Designing a minibinder against a DUF4376 domain-containing protein

The target is a DUF4376 domain-containing protein from the Terrabacteria group, and the sequence shown may be just one domain of it.

Target sequence: MNNTRIDYLYRDADNYKRDNTCVVAGAITEEQKEAILDSLDDGEYFIPKLVGMPEKKFDTYDPQADHPFFELGPASFNHTDDDPTLELTVAELVERFRAHKEKWFAIDYDNALSMVRVLVDNLVNDEGGHSQDAIKRLFELGFEASDLLCLDFQKSDIEYVQSQMAEEK

The binder is a 72-residue miniprotein with three helices.

Starting sequence: RAYRREPFDEEYKDRLAGFIGDVIEAFLPDNPELAAEFIEALEEAADEAESFEELLDRFRDIAEEFGERKRQ

Modelled complex:
């Protein structure tokens, strides 16, 4: 079997559940599986959008019941011949999980973006090398190009960094 | 356990400060000592703040100070 199916769970505050699944390219090894599991918050929780995985929740946002965390465990990983549903490989996914070990947070992403905006305004100048390094780091932390535009980074710098990161794969 | 949007408590503050600390290091790659001082100031402000709005206000002042120091 050439690929890996990953099954994960959304559970709201009222214990209603949604099953989630995706298929990534490559057959996950036990070492890679252990690396993902070791990265999880409290051994069980993660935020799929931060690692590039889809999120299937309920249709209506409810601040009393809804939250960003999904559940993943040892039984979540199965080898399959099904075609990948993501453009990520297993190796790329492992590195994204590793990058978030002890850095998963159940905060409003807008709060984090507000603080990053303060940092950009005070620490990042328009000289290309500093901006490009900052953009790359923000992508690695899970920011999107639209977020970076909101932070007033130049579109040309964002596109350049995206092309460079794509070539490294 | 049903998971809810986290209140502005010590665990939330620690996770937020940790995340923002990583960004501070990314923006000060050539001055790790300055980054460490900035992160310590952030952690102190987070410990003292009673709301996100208070933390953000304090953080603006801190970032202005460290931005000026970076430019020197």
């Amino acid at each position: 079997m050439n690929n890996t199916r990953i099954d994960y769970l959304y559970r709201d505050a009222d214990n209603y559940k949604r099953d989630n699944t995706c298929v990534v390219a490559g057959a996950i090894t036990e070492e890679q599986k252990e690396a993902i599991l070791d990265s999880l918050d409290d051994g069980e929780y993660f935020i799929p959008k931060l690692v590039g995985m889809p999120e299937k929740k309920f249709d209506t946002y409810d601040p009393q019941a809804d939250h960003p965390f999904f559940e993943l465990g040892p039984a979540s990983f199965n080898h399959t011949d099904d075609d990948p549903t993501l453009e990520l490989t297993v190796a790329e996914l492992v590195e994204r999980f590793r990058a978030h070990k002890e850095k998963w947070f159940a905060i409003d992403y807008d709060n984090a973006l507000s603080m990053v905006r303060v940092l950009v305004d005070n620490l990042v100048n328009d000289e290309g090398g500093h901006s490009q390094d900052a953009i790359k780091r923000l992508f690695e932390l899970g920011f999107e190009a639209s977020d970076l535009l909101c932070l007033d980074f130049q579109k040309s710098d964002i596109e350049y960094v995206q092309s460079q990161m794509a070539e490294e794969k | 356990r049903a998971y809810r949007r986290e209140p502005f408590d010590e665990e939330y503050k620690d996770r937020l400060a940790g995340f923002i600390g990583d960004v501070i290091e990314a923006f000060l790659p050539d001055n790790p000592e300055l980054a460490a001082e900035f992160i310590e100031a952030l952690e102190e402000a987070a410990d003292e703040a009673e709301s996100f709005e208070e933390l953000l206000d304090r953080f603006r002042d801190i970032a202005e100070e460290f931005g000026e120091r970076k430019r020197q």

The site centres on a largely nonpolar helical stretch of the target, from N111 to L123, flanked by a loop carrying F105 and I107 and another helix carrying R137 and L141. All structures and outcomes here are computed predictions, plausible but unverified by measurement.

Each trial is compared with the baseline, the best design so far. Substitutions are always in the binder. Residues numbered above 72 are the target's, and its lower-numbered residues are identified as they appear.

Problem 1. Might you tell me whether L16->D, F52->M and F59->N are predicted to weaken binding?

Solution. Yes, greatly, and the model cannot place the variant reliably. In the baseline, L16 in the first helix and F52 and F59 in the third all lie against target M115. Bringing a charge and a polar amide to this oily surface is probably costly, though the three effects cannot be separated.

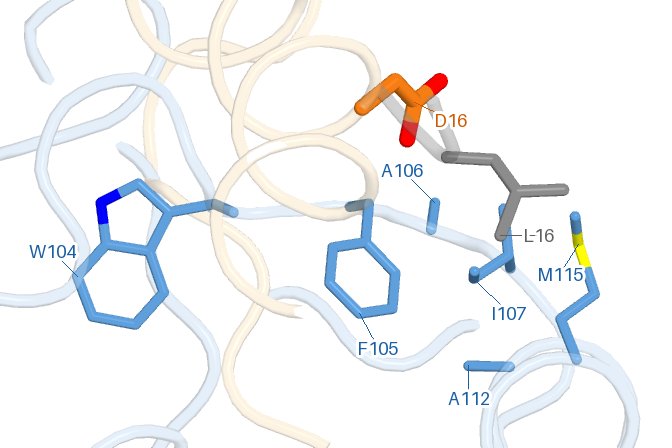
L16->D near target I107, A112 and M115, with the old side chain gray, the new one orange and target residues blue. The close-ups each come from a single predicted structure, whose polar contacts are dashed; the text goes by what most predictions agree on, which may be fewer bonds.

Problem 2. Would ordering I20->L, L56->Y and D57->A give me a better predicted binder?

Solution. Yes, and this becomes the baseline. In the third helix, Y56 keeps leucine's contacts with target S114 and M115 and also reaches V118. L20, in the first helix, still meets M115, while position 57 has no lasting contact either way. Binder F19 and V23 gain nonpolar contacts, although Y12 loses its hydrogen bond to N111. Broader nonpolar coverage may explain the shared gain.

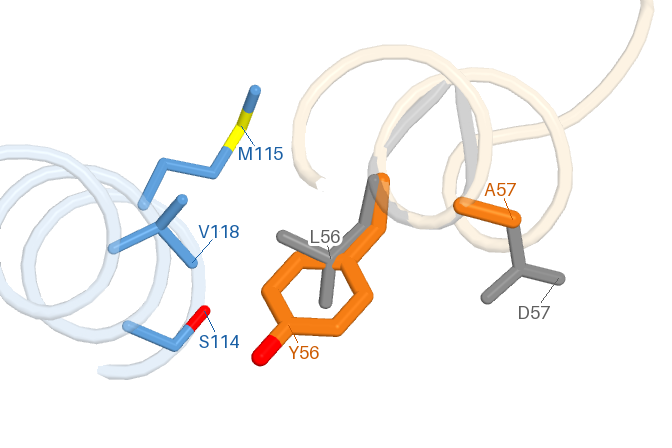
L56->Y and D57->A, with target S114, M115 and V118.

Problem 3. Are R1->V, R15->G and L16->G expected to be deleterious to binding?

Solution. Yes, severely, with no dependable docking. In the baseline, R1 makes a backbone hydrogen bond to target Y45, R15 forms a salt bridge with target D41, and L16 covers I107 and M115. Adjacent glycines strip away side chains and probably loosen the first helix.

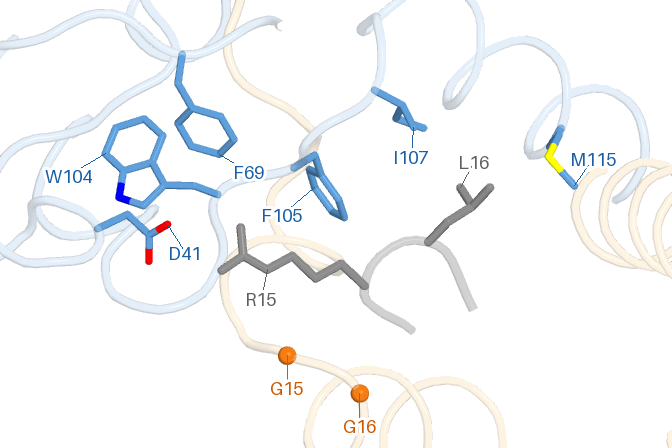
R15->G and L16->G, with target D41, I107 and M115.

Problem 4. I wonder, do R4->P, R15->F and F27->L make a weaker binder in the model?

Solution. No, a stronger one is predicted, and all three are carried forward. P4, in the opening loop, settles against target F69. F15 trades the salt bridge with target D41 for contact with F105 and I107. L27 gives up L138 but stays among L119, V120, L123, V124 and A134. The new nonpolar contacts plausibly outweigh the losses, though no substitution can be credited alone.

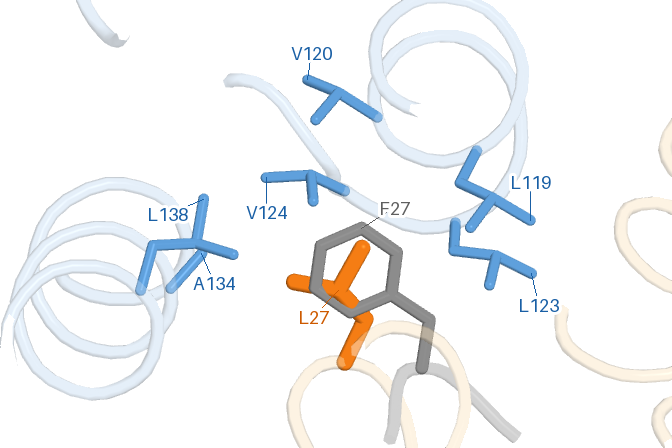
F27->L among target L119, V120, L123, V124, A134 and L138.

Problem 5. Would ordering L20->I, L55->A and F66->L be expected to improve on the baseline?

Solution. No, the prediction is worse. I20 keeps target M115 but loses V116, and A55, in the third helix, no longer reaches M115. L66 rests on L123, which phenylalanine only grazed, but binder L28 and F38 lose their contacts. Thinner packing over the target helix is the likely cost.

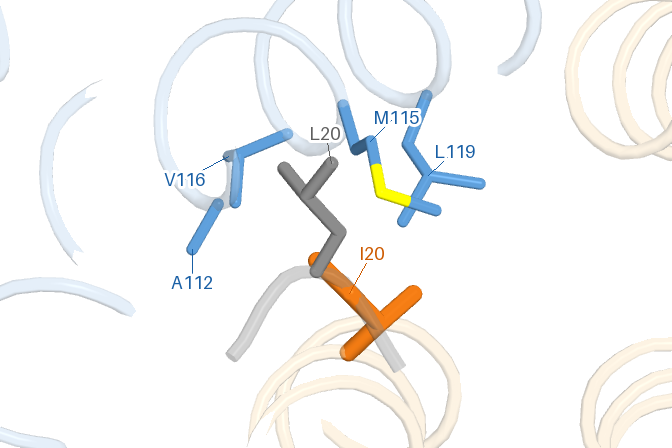
L20->I beside target M115 and V116.

Problem 6. Are R1->S, Y12->E and F59->H deleterious to predicted binding?

Solution. No, they are neutral, so the baseline stands. S1 loses arginine's salt bridge to target D42 and its hold on target Y45, and E12 leaves I107, suggesting that these contacts are dispensable. H59 still lies against M115, V118 and L119 and adds a hydrogen bond to the M115 backbone. A flat ring may be enough here, even a fairly polar one.

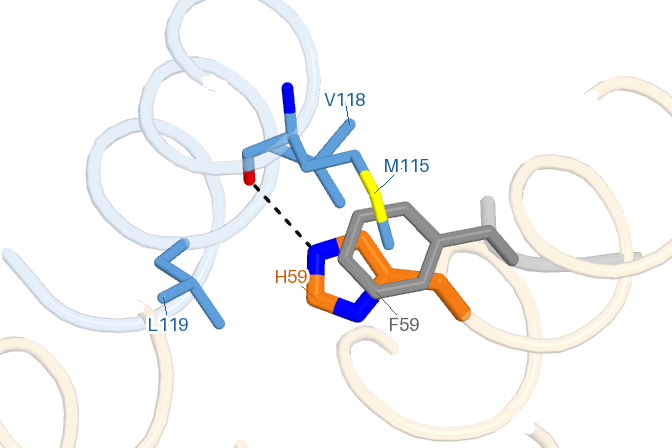
F59->H against target M115, V118 and L119.

Problem 7. Could you tell me whether Y12->E, L16->Y and E64->R weaken the modelled binding?

Solution. Not weaker, just equivalent, and the baseline stays. This time E12 keeps tyrosine's contact with target I107. Y16 covers A112 and M115 as leucine did, and position 64 only skims N122 with either charge. Position 16 seems to have room for a ring that preserves its packing.

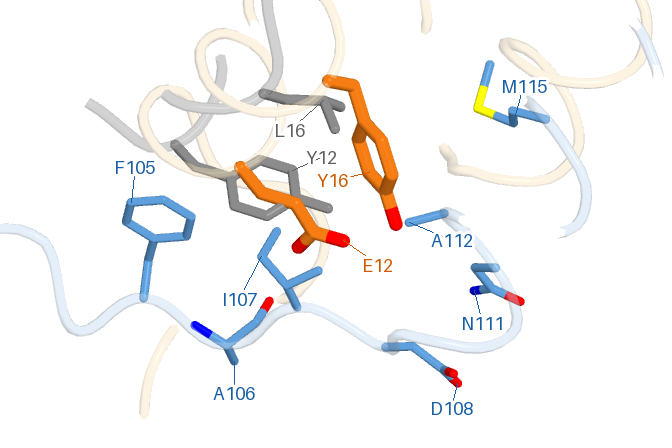
L16->Y and Y12->E, with target I107, A112 and M115.

Problem 8. Would ordering Y3->H, E11->Y and D22->M give me a better binder, by prediction?

Solution. No, an equivalent one, so nothing is adopted. H3 lets go of target H67, Y11 loses F105, and M22 only brushes L141, which aspartate rested on. The binder shifts, bringing its P7 against target A13, F19 against I107 and L27 against L138. These gains may offset the losses at the rim.

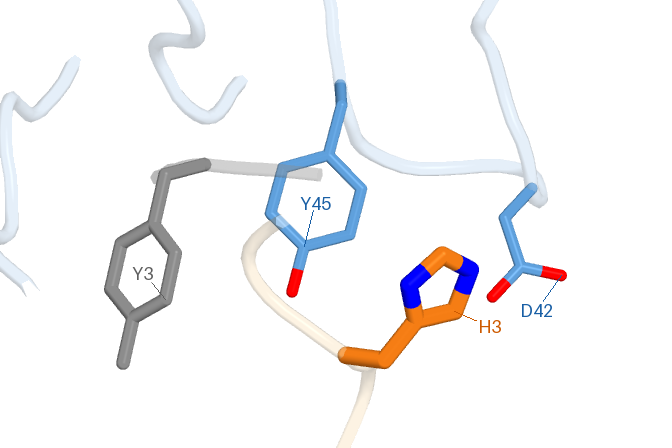
Y3->H, with target D42 and Y45.

Problem 9. Are L16->F, F38->P and F52->Y predicted to harm binding?

Solution. Yes, badly. F16 retains target A112 and M115 and adds I107, but P38 loses L119 and L123, and Y52 loses N111 and M115. The binder moves, pulling its V23 off L119. Proline is a likely culprit, since it removes a large nonpolar ring and cannot donate the backbone hydrogen bond expected within the second helix.

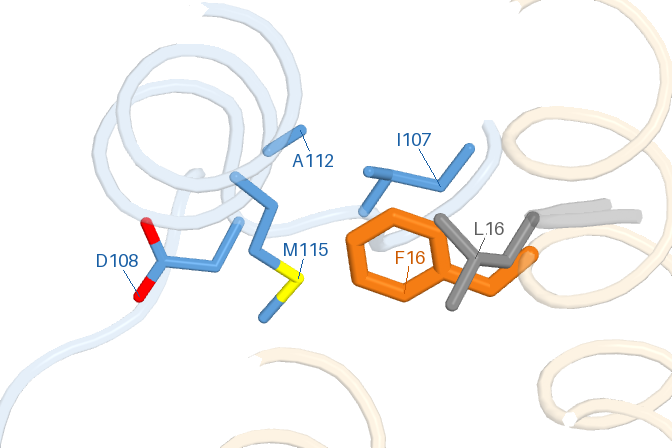
L16->F near target I107, A112 and M115.

Problem 10. I was wondering whether L28->F, A63->N and F66->W lower the predicted affinity.

Solution. Yes, they do. F28, in the loop after the first helix, loses target L123, and W66 loses even phenylalanine's faint touch there. N63 swaps N122 for V118, hydrogen bonding to its backbone, while binder L27 and F38 shed contacts. The larger side chains may prise this end of the interface open.

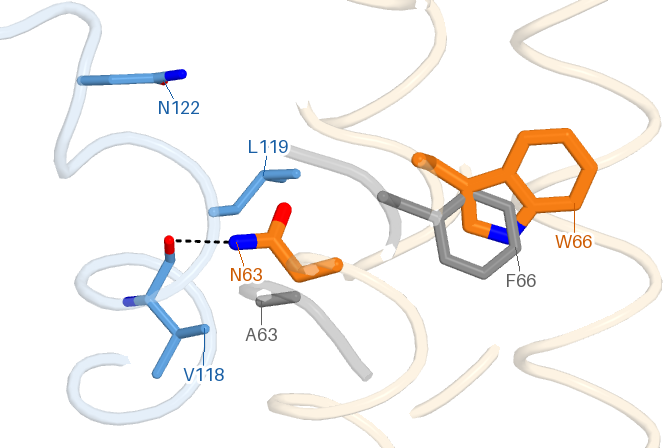
A63->N and F66->W, with target V118, L119 and N122.

Problem 11. Would ordering I24->R, A63->D and F66->Y give me a stronger binder in the model?

Solution. No, a far weaker one is predicted, with no trustworthy placement. In the baseline, I24 lies on target L119, A63 sits against N122, and F66 grazes L123. Burying charges at 24 and 63 would mean stripping away their water, which probably explains the loss better than the added hydroxyl at 66.

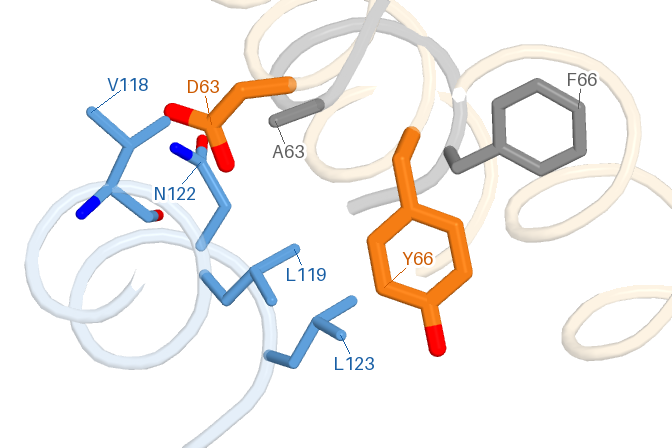
A63->D and F66->Y, with target V118, N122 and L123.

Problem 12. Are Y12->F, L20->M and L27->R expected to be deleterious?

Solution. Yes, strongly, and the model finds no convincing complex. The first two are mild changes at positions facing target I107 and the M115 and V116 pair, respectively. Arginine at 27 is the likelier cause, since it brings a charge to the nonpolar pocket that leucine fills between L119, L123 and A134.

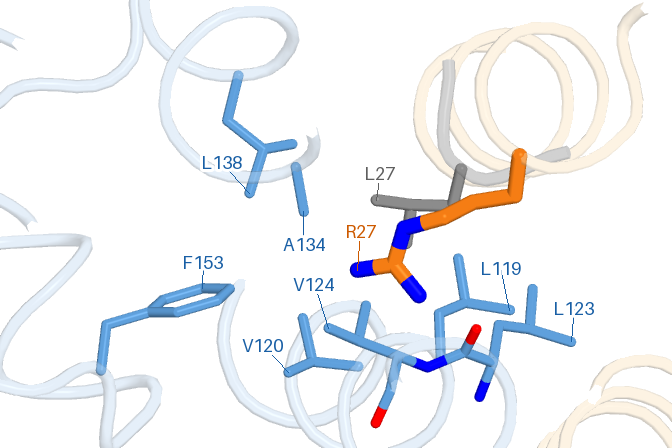
L27->R among target L119, V120, L123, V124 and A134.

Problem 13. Might V23->Y, L27->F and P29->D make this a weaker predicted binder?

Solution. Yes, much weaker, and its placement is uncertain. Phenylalanine fitted at 27 in the starting design, so suspicion falls on the other substitutions or on the combination. V23 nestles among target V116, L119 and F143, where tyrosine may be too large, especially with F27 one turn away. Replacing P29, which rests on R137, could also alter the loop.

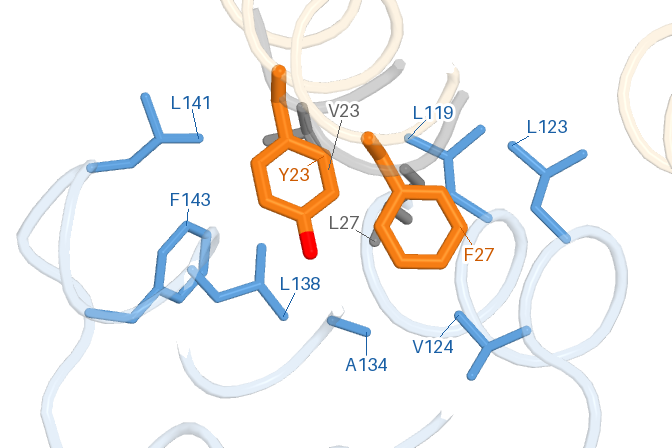
L27->F and V23->Y, with target L119, L123 and F143.

Problem 14. Would ordering A2->I, Y12->H and K70->R improve the predicted binding?

Solution. No, it is equivalent, and the baseline is kept. Position 2 barely meets the target either way. H12 exchanges contact with I107 for a hydrogen bond to the A106 backbone. R70 keeps lysine's hydrogen bond to the L123 backbone without its packing. These edge positions appear forgiving.

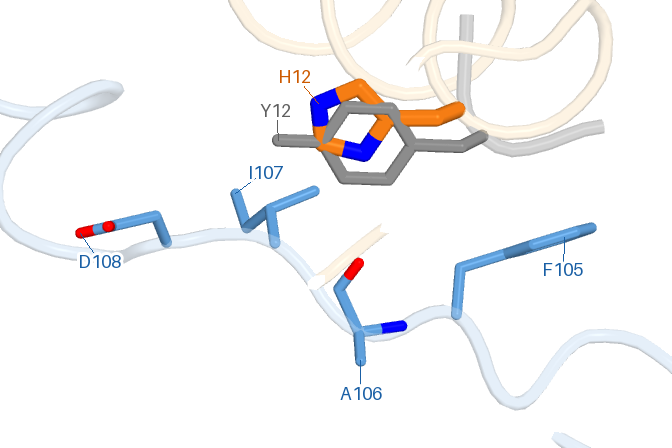
Y12->H beside target A106 and I107.

Problem 15. Are F15->V, F19->L and D22->S deleterious, as modelled?

Solution. No, they are neutral and are not adopted. V15 still meets target F105 and I107, and S22 still meets L141. L19 loses V116 and F143 and only grazes A112. The contacts do not explain why that loss costs so little.

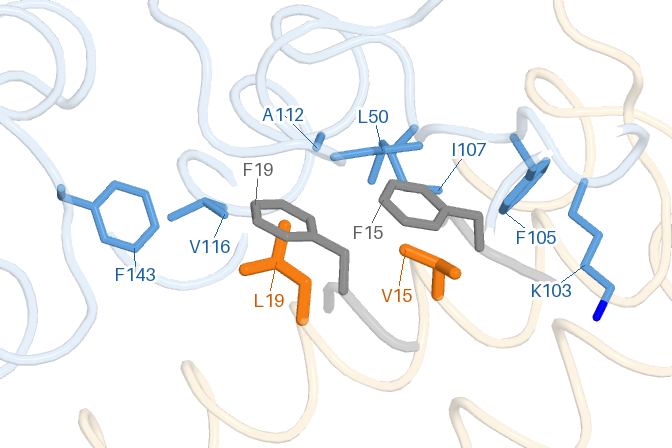
F15->V and F19->L, with target F105, I107, A112, V116 and F143.

Problem 16. Can you tell me whether F15->L, F52->Y and K70->R are expected to weaken binding?

Solution. Not weaker, about the same, leaving the baseline in place. L15 keeps target F105 but loses I107, and R70 again holds the L123 backbone. Y52 preserves contact with N111 and M115 and adds a hydrogen bond to the N111 backbone. Its tolerance here strengthens the suspicion against proline in trial 9.

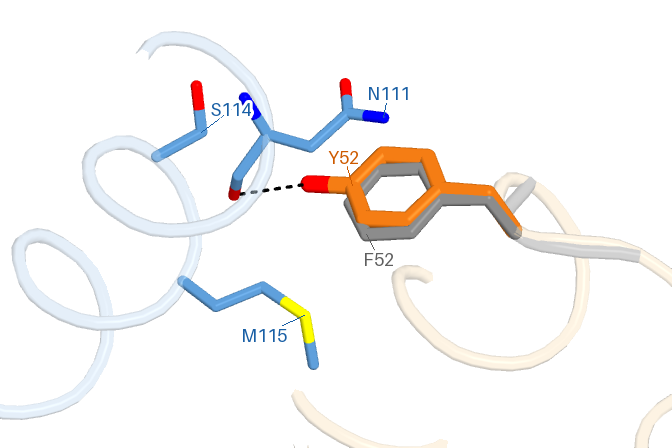
F52->Y beside target N111, S114 and M115.

Problem 17. Would ordering A26->D, L55->M and R71->T give me a better predicted binder?

Solution. No, a far worse one. D26, in the first helix, keeps target L141 and gains a salt bridge and a backbone hydrogen bond with R137. However, M55 loses M115, T71 loses arginine's hydrogen bond to the N122 backbone, and binder V23 and L27 slip off F143 and V124, respectively. The new polar bonds apparently cannot repay those losses.

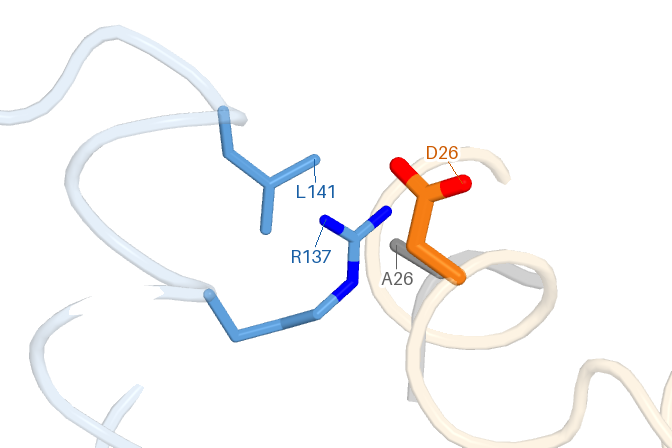
A26->D with target R137 and L141.

The best design comes from trial 4 and carries R4->P, R15->F, I20->L, F27->L, L56->Y and D57->A. It is predicted to bind far better than the start, with a confidently modelled interface.

Final sequence: RAYPREPFDEEYKDFLAGFLGDVIEALLPDNPELAAEFIEALEEAADEAESFEELYARFRDIAEEFGERKRQ

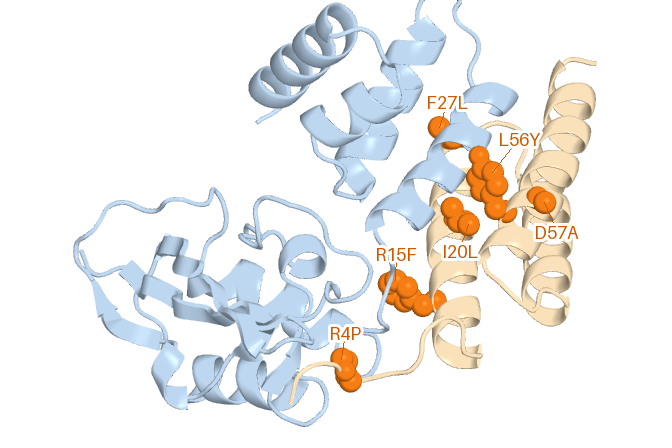
The whole final complex, with the target pale blue, the binder pale orange and side chains that differ from the start as orange spheres.

The predictions favor continuous nonpolar coverage of the target helix from M115 to L123, although grouped substitutions leave each position's role an inference. On the binder's first helix, that means leucine or tyrosine at 16, leucine at 20, compact nonpolar residues at 23 and 24, and leucine in the pocket at 27. A nonpolar residue at 15 suits target F105 and I107. L28 and F38 cover target L123, while the third helix does best with rings at 52, 56 and 59, leucine at 55 and alanine at 63. Rim positions such as 1, 2, 3, 12, 22 and 64 appear to allow variety.

The predictions disfavor charges at 16, 24, 27 and 63, glycine or proline within the helices, and extra bulk at 23 or around target L123. They also argue against giving up nonpolar packing for a new hydrogen bond or salt bridge.